A minibinder against the F1 epsilon subunit of Sporomusa ATP synthase

An isoleucine, set in a beta strand among leucines and valines, marks the binding site on the F1 epsilon subunit of ATP synthase from Sporomusa. Loops bearing prolines, alanines and polar residues border this nonpolar surface. The binder is a 79-residue miniprotein that meets it with side chains from five strands. All structures and effects on binding described here come from computation, and none has been measured.

Target sequence: MSKTLRLEVMNPDHRVYEGQVSMVIVRATTGEMGILPGHAPLVALLDARPVRIRHEEGELQIPVNGGILLVKPDLVTILSAH

Starting binder sequence: DPNIIRRKYKFDYEDKDQGVIMKADLDMEYDKKTNRYLVRANFTVDKNGKITKKRHTLEVVVSKKTGEPKDKPKVEDLN

The predicted pose of the binder on its target:
């Protein structure tokens, strides 16, 4: 199992974040979820809440005003309206 | 139209052992005049030949003064 996954966060006009992370925590319309490396494929709609990420150097928050979450085992993509 | 920024994004996943193919085609749009952001997503999941399709649309207009959404983001689920 990989200890990290790639996270991409994009708005229509630019890329917000890209990097290797150990966990992505999001608020989907169905509830809060944490995504670890190796997570099964998933599609979800996100509430307007910050995306939290964890990596070896600490924790970051990325503002997201709604978005689409796309998950595969080694990649999480968040496409945010803003 | 020079006031519209459009971006396309493709997301692909395949696991031959599990018989899963997942594809997403996304159209993203930003309108400079209205400060409107739009994401349209079309998903296709093929599990051992059984195909499921799903479509989502996200839209938000952002205040140029505050940088915050003017209204709650609009979400539309078009299956």
């Amino acid at each position: 199992m990989s200890k990290t996954l790639r996270l991409e966060v994009m708005n229509p006009d630019h890329r917000v974040y890209e990097g290797q992370v150990s966990m992505v925590i999001v608020r989907a319309t169905t509830g809060e979820m944490g995504i670890l490396p190796g997570h099964a494929p998933l599609v979800a709609l996100l509430d307007a809440r910050p995306v939290r990420i964890r990596h070896e150097e600490g924790e970051l928050q990325i503002p997201v005003n709604g978005g689409i979450l796309l998950v595969k085992p080694d990649l999480v993509t968040i496409l945010s309206a803003h | 139209d020079p006031n519209i920024i459009r971006r396309k994004y493709k997301f692909d996943y395949e696991d031959k052992d599990q018989g899963v193919i997942m594809k997403a085609d996304l159209d993203m749009e930003y309108d400079k005049k209205t400060n409107r952001y739009l994401v349209r997503a079309n998903f296709t999941v093929d599990k051992n030949g059984k195909i499921t399709k799903k479509r989502h649309t996200l839209e938000v207009v952002v205040s140029k003064k505050t940088g915050e959404p003017k209204d709650k983001p609009k979400v539309e689920d078009l299956n």

Each variant carries a single change and is compared with the parent sequence, the best design up to that point.

The change V62->L, in binder strand 4, is predicted to be severely damaging. The valine rests against target H82, whereas the leucine variant cannot be placed on the target with confidence. Both side chains are nonpolar, so the likely difficulty is the greater length or different branching of leucine. Valine stays.

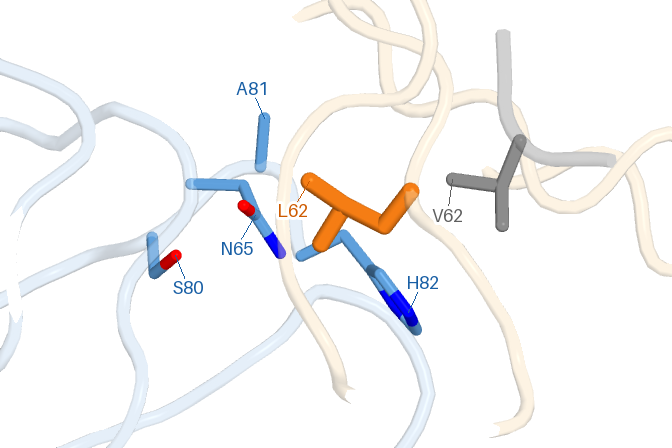
V62->L is shown with the variant laid onto the parent's pose, the old side chain in gray, the new one in orange, and target N65, S80, A81 and H82 in blue. Only one of the repeated predictions is pictured each time, with dashes for its possible hydrogen bonds; the discussion ignores those that don't recur across predictions.

With D71->L, in strand 5, predicted affinity is much higher. The aspartate has no stable partner on the target, while the leucine lies against target loop residues D47 and A48. The change plausibly both removes a negative charge near D47 and supplies a nonpolar surface to cover A48.

The pose also shifts. Binder I5 and Y30 reach target P12, and binder Y37 forms a hydrogen bond to the backbone of target L79. In exchange, binder Y9 gives up its hydrogen bond to target E8 and its contact with M10, and binder Y13 leaves target K72. This variant becomes the parent sequence.

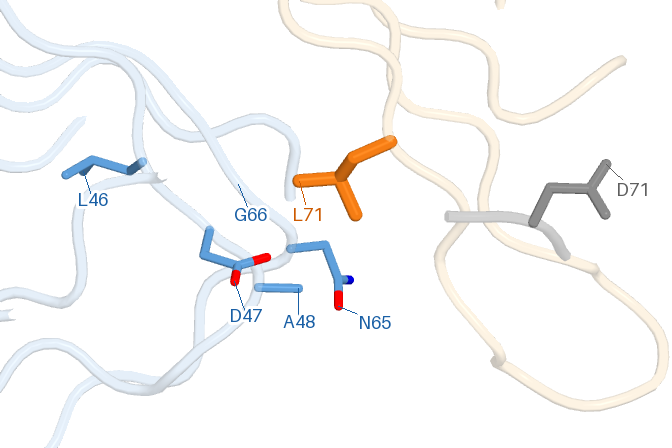
D71->L is shown with the old binder laid onto the new pose, beside target L46, D47, A48, N65 and G66.

The strand 4 variant V60->F ranks far worse. In the parent, the valine fits against target N65 and A81, but with phenylalanine no reliable arrangement of the complex emerges. An aromatic ring probably needs more room than these two loops allow.

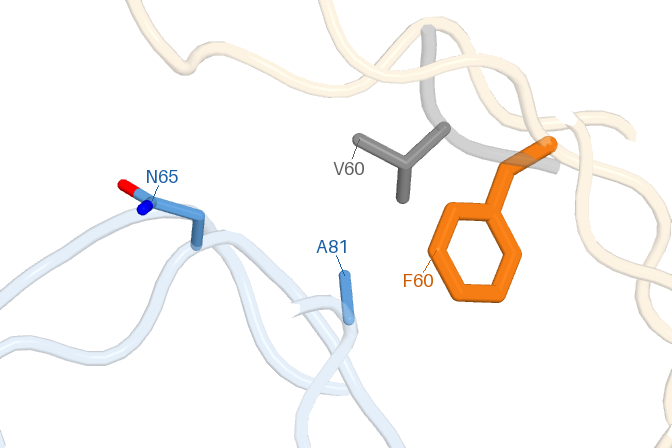
V60->F is shown with target N65 and A81.

In strand 1, Y9->K lowers predicted affinity. The tyrosine lies against target L70 and L79 and forms a hydrogen bond to T77. The lysine instead makes a salt bridge with target E8 and contacts M10 and T77. Binder L26 and M28 take up contact with target L79, while binder V60 loses target N65 and binder L71 loses target A48. The new charge pair apparently does not repay the loss of a ring that both covers leucines and presents a hydroxyl group.

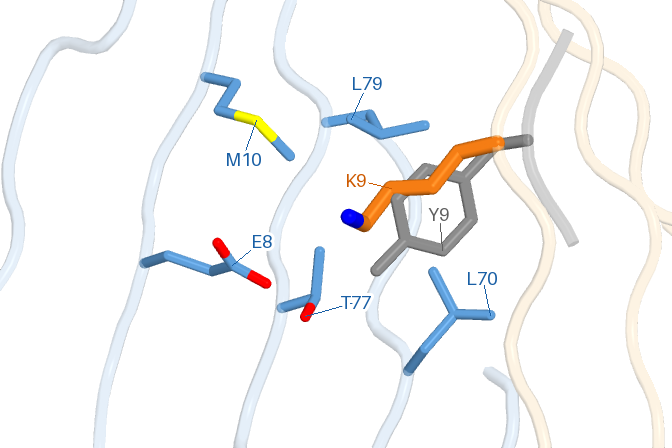
Y9->K is shown among target E8, M10, L70, T77 and L79.

L26->R, in strand 2, is predicted to be very damaging. The leucine meets target I68 and L70 in the nonpolar middle of the site, and the arginine variant has no dependable modelled placement. Burying a long, charged side chain there would strip it of water without supplying a countercharge, a likely reason for the result.

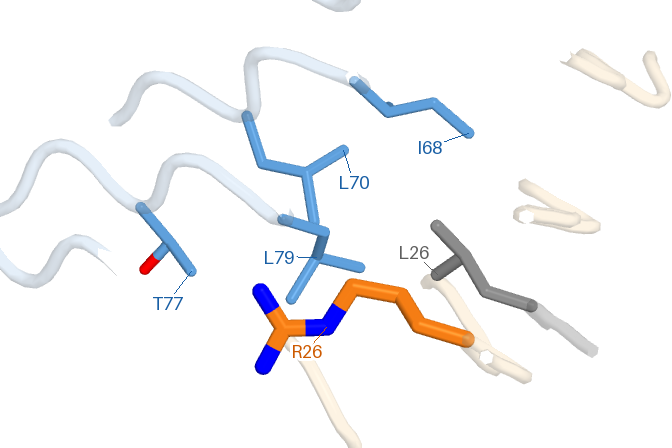
L26->R is shown with target I68, L70, T77 and L79.

The variant L71->N ranks much worse than the parent. The leucine's contacts with target D47 and A48 disappear, and the asparagine only grazes N65. Binder V39, L58 and V60 also lose target I68, L45 and N65, respectively, although some contacts form elsewhere. Since asparagine is neutral, the result suggests that removing the original charge is not enough and that the nonpolar surface of leucine matters in itself.

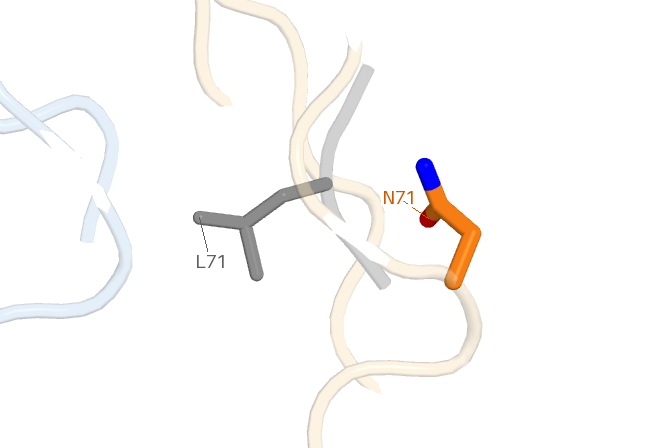
L71->N is shown with the old binder laid onto the new pose and no target residue near enough to draw.

Predicted affinity is lower for V60->Q. Where valine sits firmly against target N65 and A81, glutamine makes only glancing contact with N65, G66, A81 and H82. The hydrogen bond from binder Y37 to the target backbone is among the other losses. Together with the phenylalanine variant, this points to a preference for a compact nonpolar residue, with flexible glutamine perhaps easier to accommodate than a rigid ring.

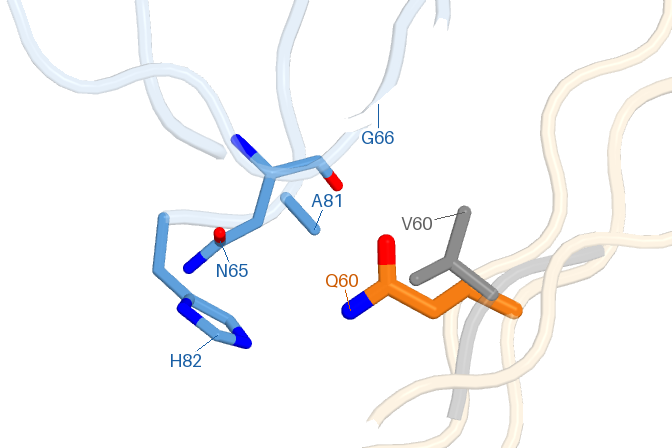
V60->Q is shown beside target N65, G66, A81 and H82.

L71->F is predicted to be damaging. The phenylalanine keeps contact with target D47 and A48 and extends to N65, but binder V60 and P69 both lose that asparagine, and binder L58 loses target L45. The ring seems to gain its place at its neighbors' expense. The penalty is smaller than for asparagine, consistent with a position that favors nonpolar character but also selects for size and shape. Leucine is retained.

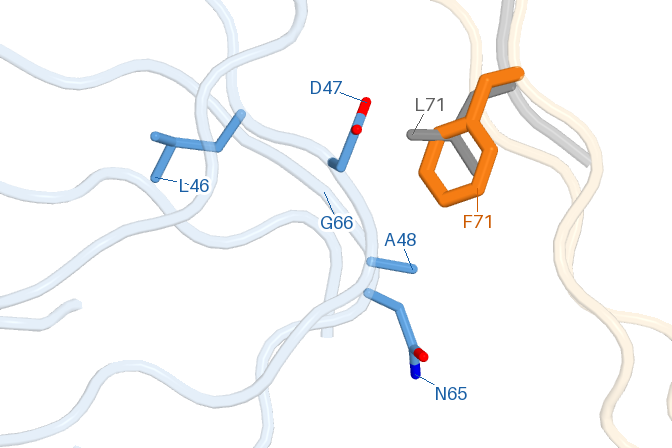
L71->F is shown with target L46, D47, A48, N65 and G66.

The charge reversal K74->E, in strand 5, is predicted to be tolerated, with no clear gain or loss. Lysine and glutamate each merely brush target L45. The sign of the charge appears to matter little for a side chain so loosely engaged, and the parent is kept.

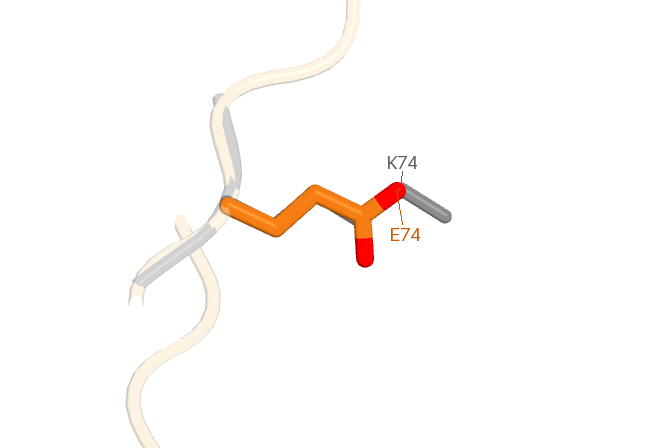
K74->E is shown with no target residue close enough to draw.

K74->L ranks about level with the parent and is not adopted. The leucine stays at the fringe of target L45, as the lysine does, and binder V60 loses contact with target N65. Added nonpolar surface presumably brings little unless the backbone directs it into the target.

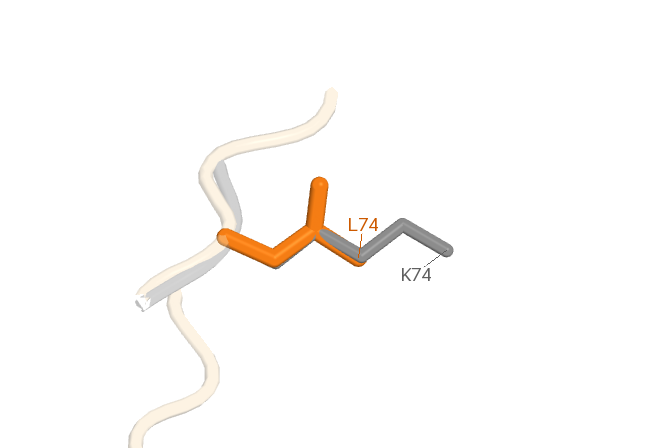
K74->L is shown without target residues, as none lies near enough.

In strand 4, T57->S leaves predicted affinity essentially unchanged. Both residues have only marginal contact with target L45. Binder L58 slips from that leucine and binder L71 from target A48, without an evident cost. The threonine's methyl group seems dispensable, but its removal offers no advantage and is not carried forward.

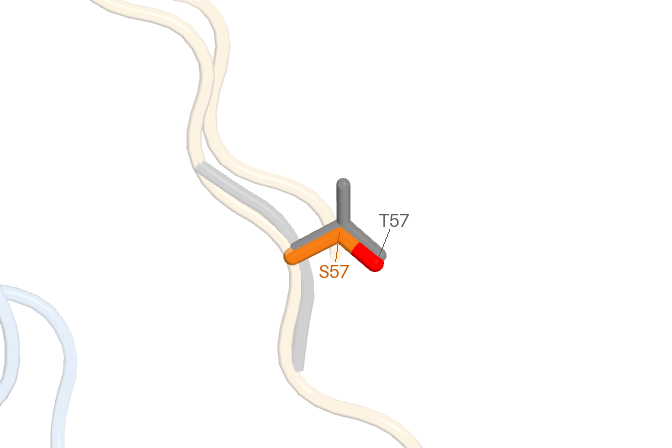
T57->S is shown with no target residue in drawing range.

F43->E, in strand 3, is predicted to be advantageous. The phenylalanine rests on target V43, which the glutamate scarcely reaches, while binder M22 gains contact with target L42 and V43. Removing the ring may let the methionine settle against this target strand. The contacts do not show why a negative charge should suit the position, since the glutamate has no apparent polar partner on the target. The parent sequence now carries D71->L + F43->E.

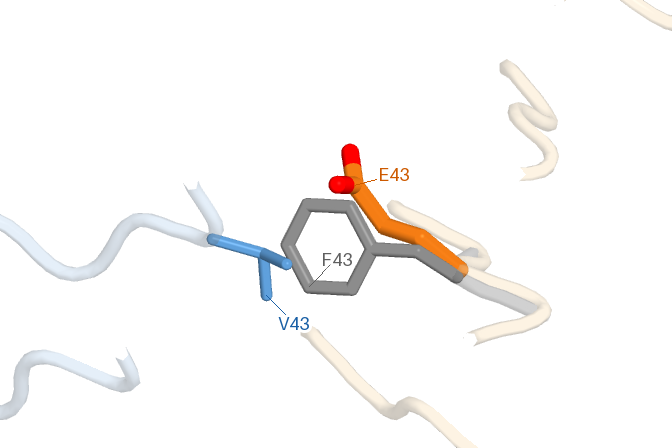
F43->E is shown beside target V43.

Against this parent, V39->F in strand 3 ranks about the same. The valine contacts target I68, and the phenylalanine spreads further across G67, L79, S80 and A81. However, binder Y37 loses its hydrogen bond to the backbone of target L79 and its contact with S80, amid other adjustments that include a hydrogen bond gained between binder Y9 and target T77. Gains and losses may cancel, so a broader footprint need not improve a design. Valine remains.

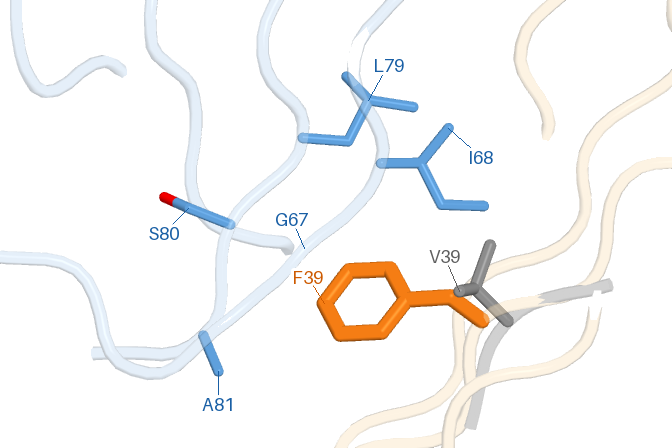
V39->F is shown with target G67, I68, L79, S80 and A81.

The strand 4 change H56->Y is predicted to be neutral. Either ring lies against target V43 and L45, and the surrounding contacts are undisturbed. A flat aromatic face seems sufficient here, with nothing gained from the larger one, and histidine is kept.

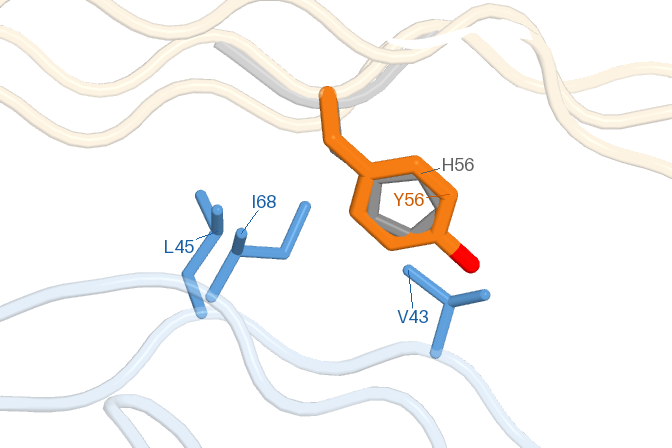
H56->Y is shown with target V43, L45 and I68.

T57->S, now made in the parent containing E43, again has no appreciable effect on rank. Serine skims target L45 just as threonine does, and this time no other contacts change. The agreement between the two backgrounds supports a minor role for this side chain, which remains threonine.

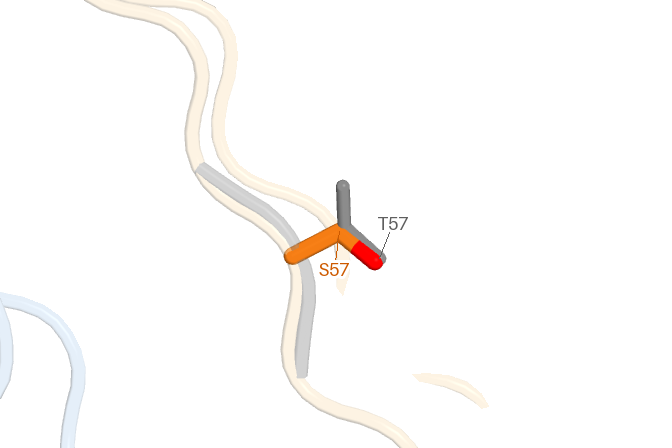
T57->S is shown in close-up, with no target residue near enough to include.

P73->G, in strand 5, is predicted to be tolerated without benefit. The proline's contact with target T29 gives way to a faint one between glycine and target L45, and binder V75 replaces binder L58 against that leucine. This part of the interface seems able to rearrange at little cost, and the parent stands.

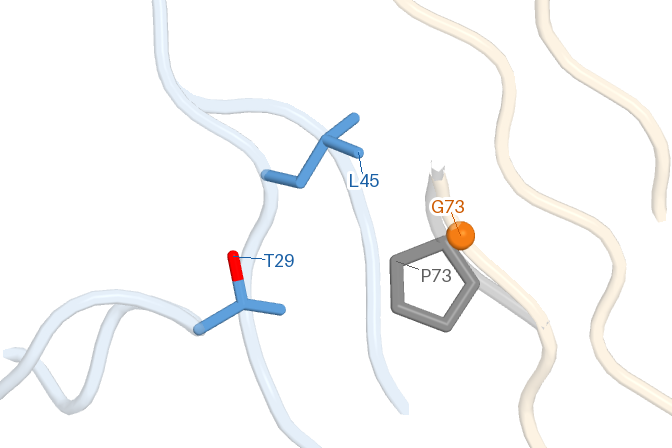
P73->G is shown with target T29 and L45.

The best design overall carries D71->L + F43->E. It ranks far better than the starting binder, and its interface is predicted with confidence.

Final binder sequence: DPNIIRRKYKFDYEDKDQGVIMKADLDMEYDKKTNRYLVRANETVDKNGKITKKRHTLEVVVSKKTGEPKLKPKVEDLN

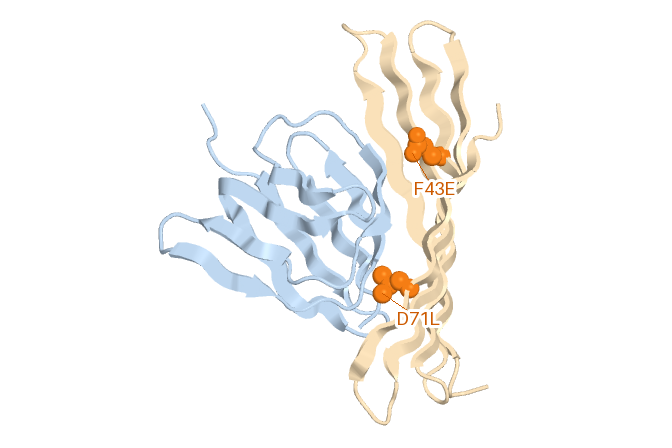
The whole final complex is shown with the target in pale blue, the binder in pale orange, and the side chains changed by D71->L + F43->E as orange spheres.

The predictions favor a binder that covers the target's nonpolar strands and fits closely against the bordering loops. In the middle, binder L26 supplies an aliphatic side chain for target I68 and L70, supported by valine or phenylalanine at binder position 39. At the loops, leucine is the preferred residue of those tried at binder position 71, against target D47 and A48, and compact valines suit binder positions 60 and 62, near target N65 and A81. Tyrosine is favored over lysine at binder position 9. Glutamate is favored over phenylalanine at binder position 43, possibly because it leaves room for binder M22.

Other modelled contacts are not tested by any change. Binder F11 and Y13 lay aromatic rings along target L70 to P73, binder I5, M28 and Y30 gather around target P12, and binder D12 and Y37 make hydrogen bonds to target K72 and L79. Binder positions 56, 57, 73 and 74 accept the substitutions tried without improving. The predictions argue against a charged residue in the nonpolar middle at binder position 26, larger side chains at 60 and 62, and either a short polar residue or a bulky ring at 71.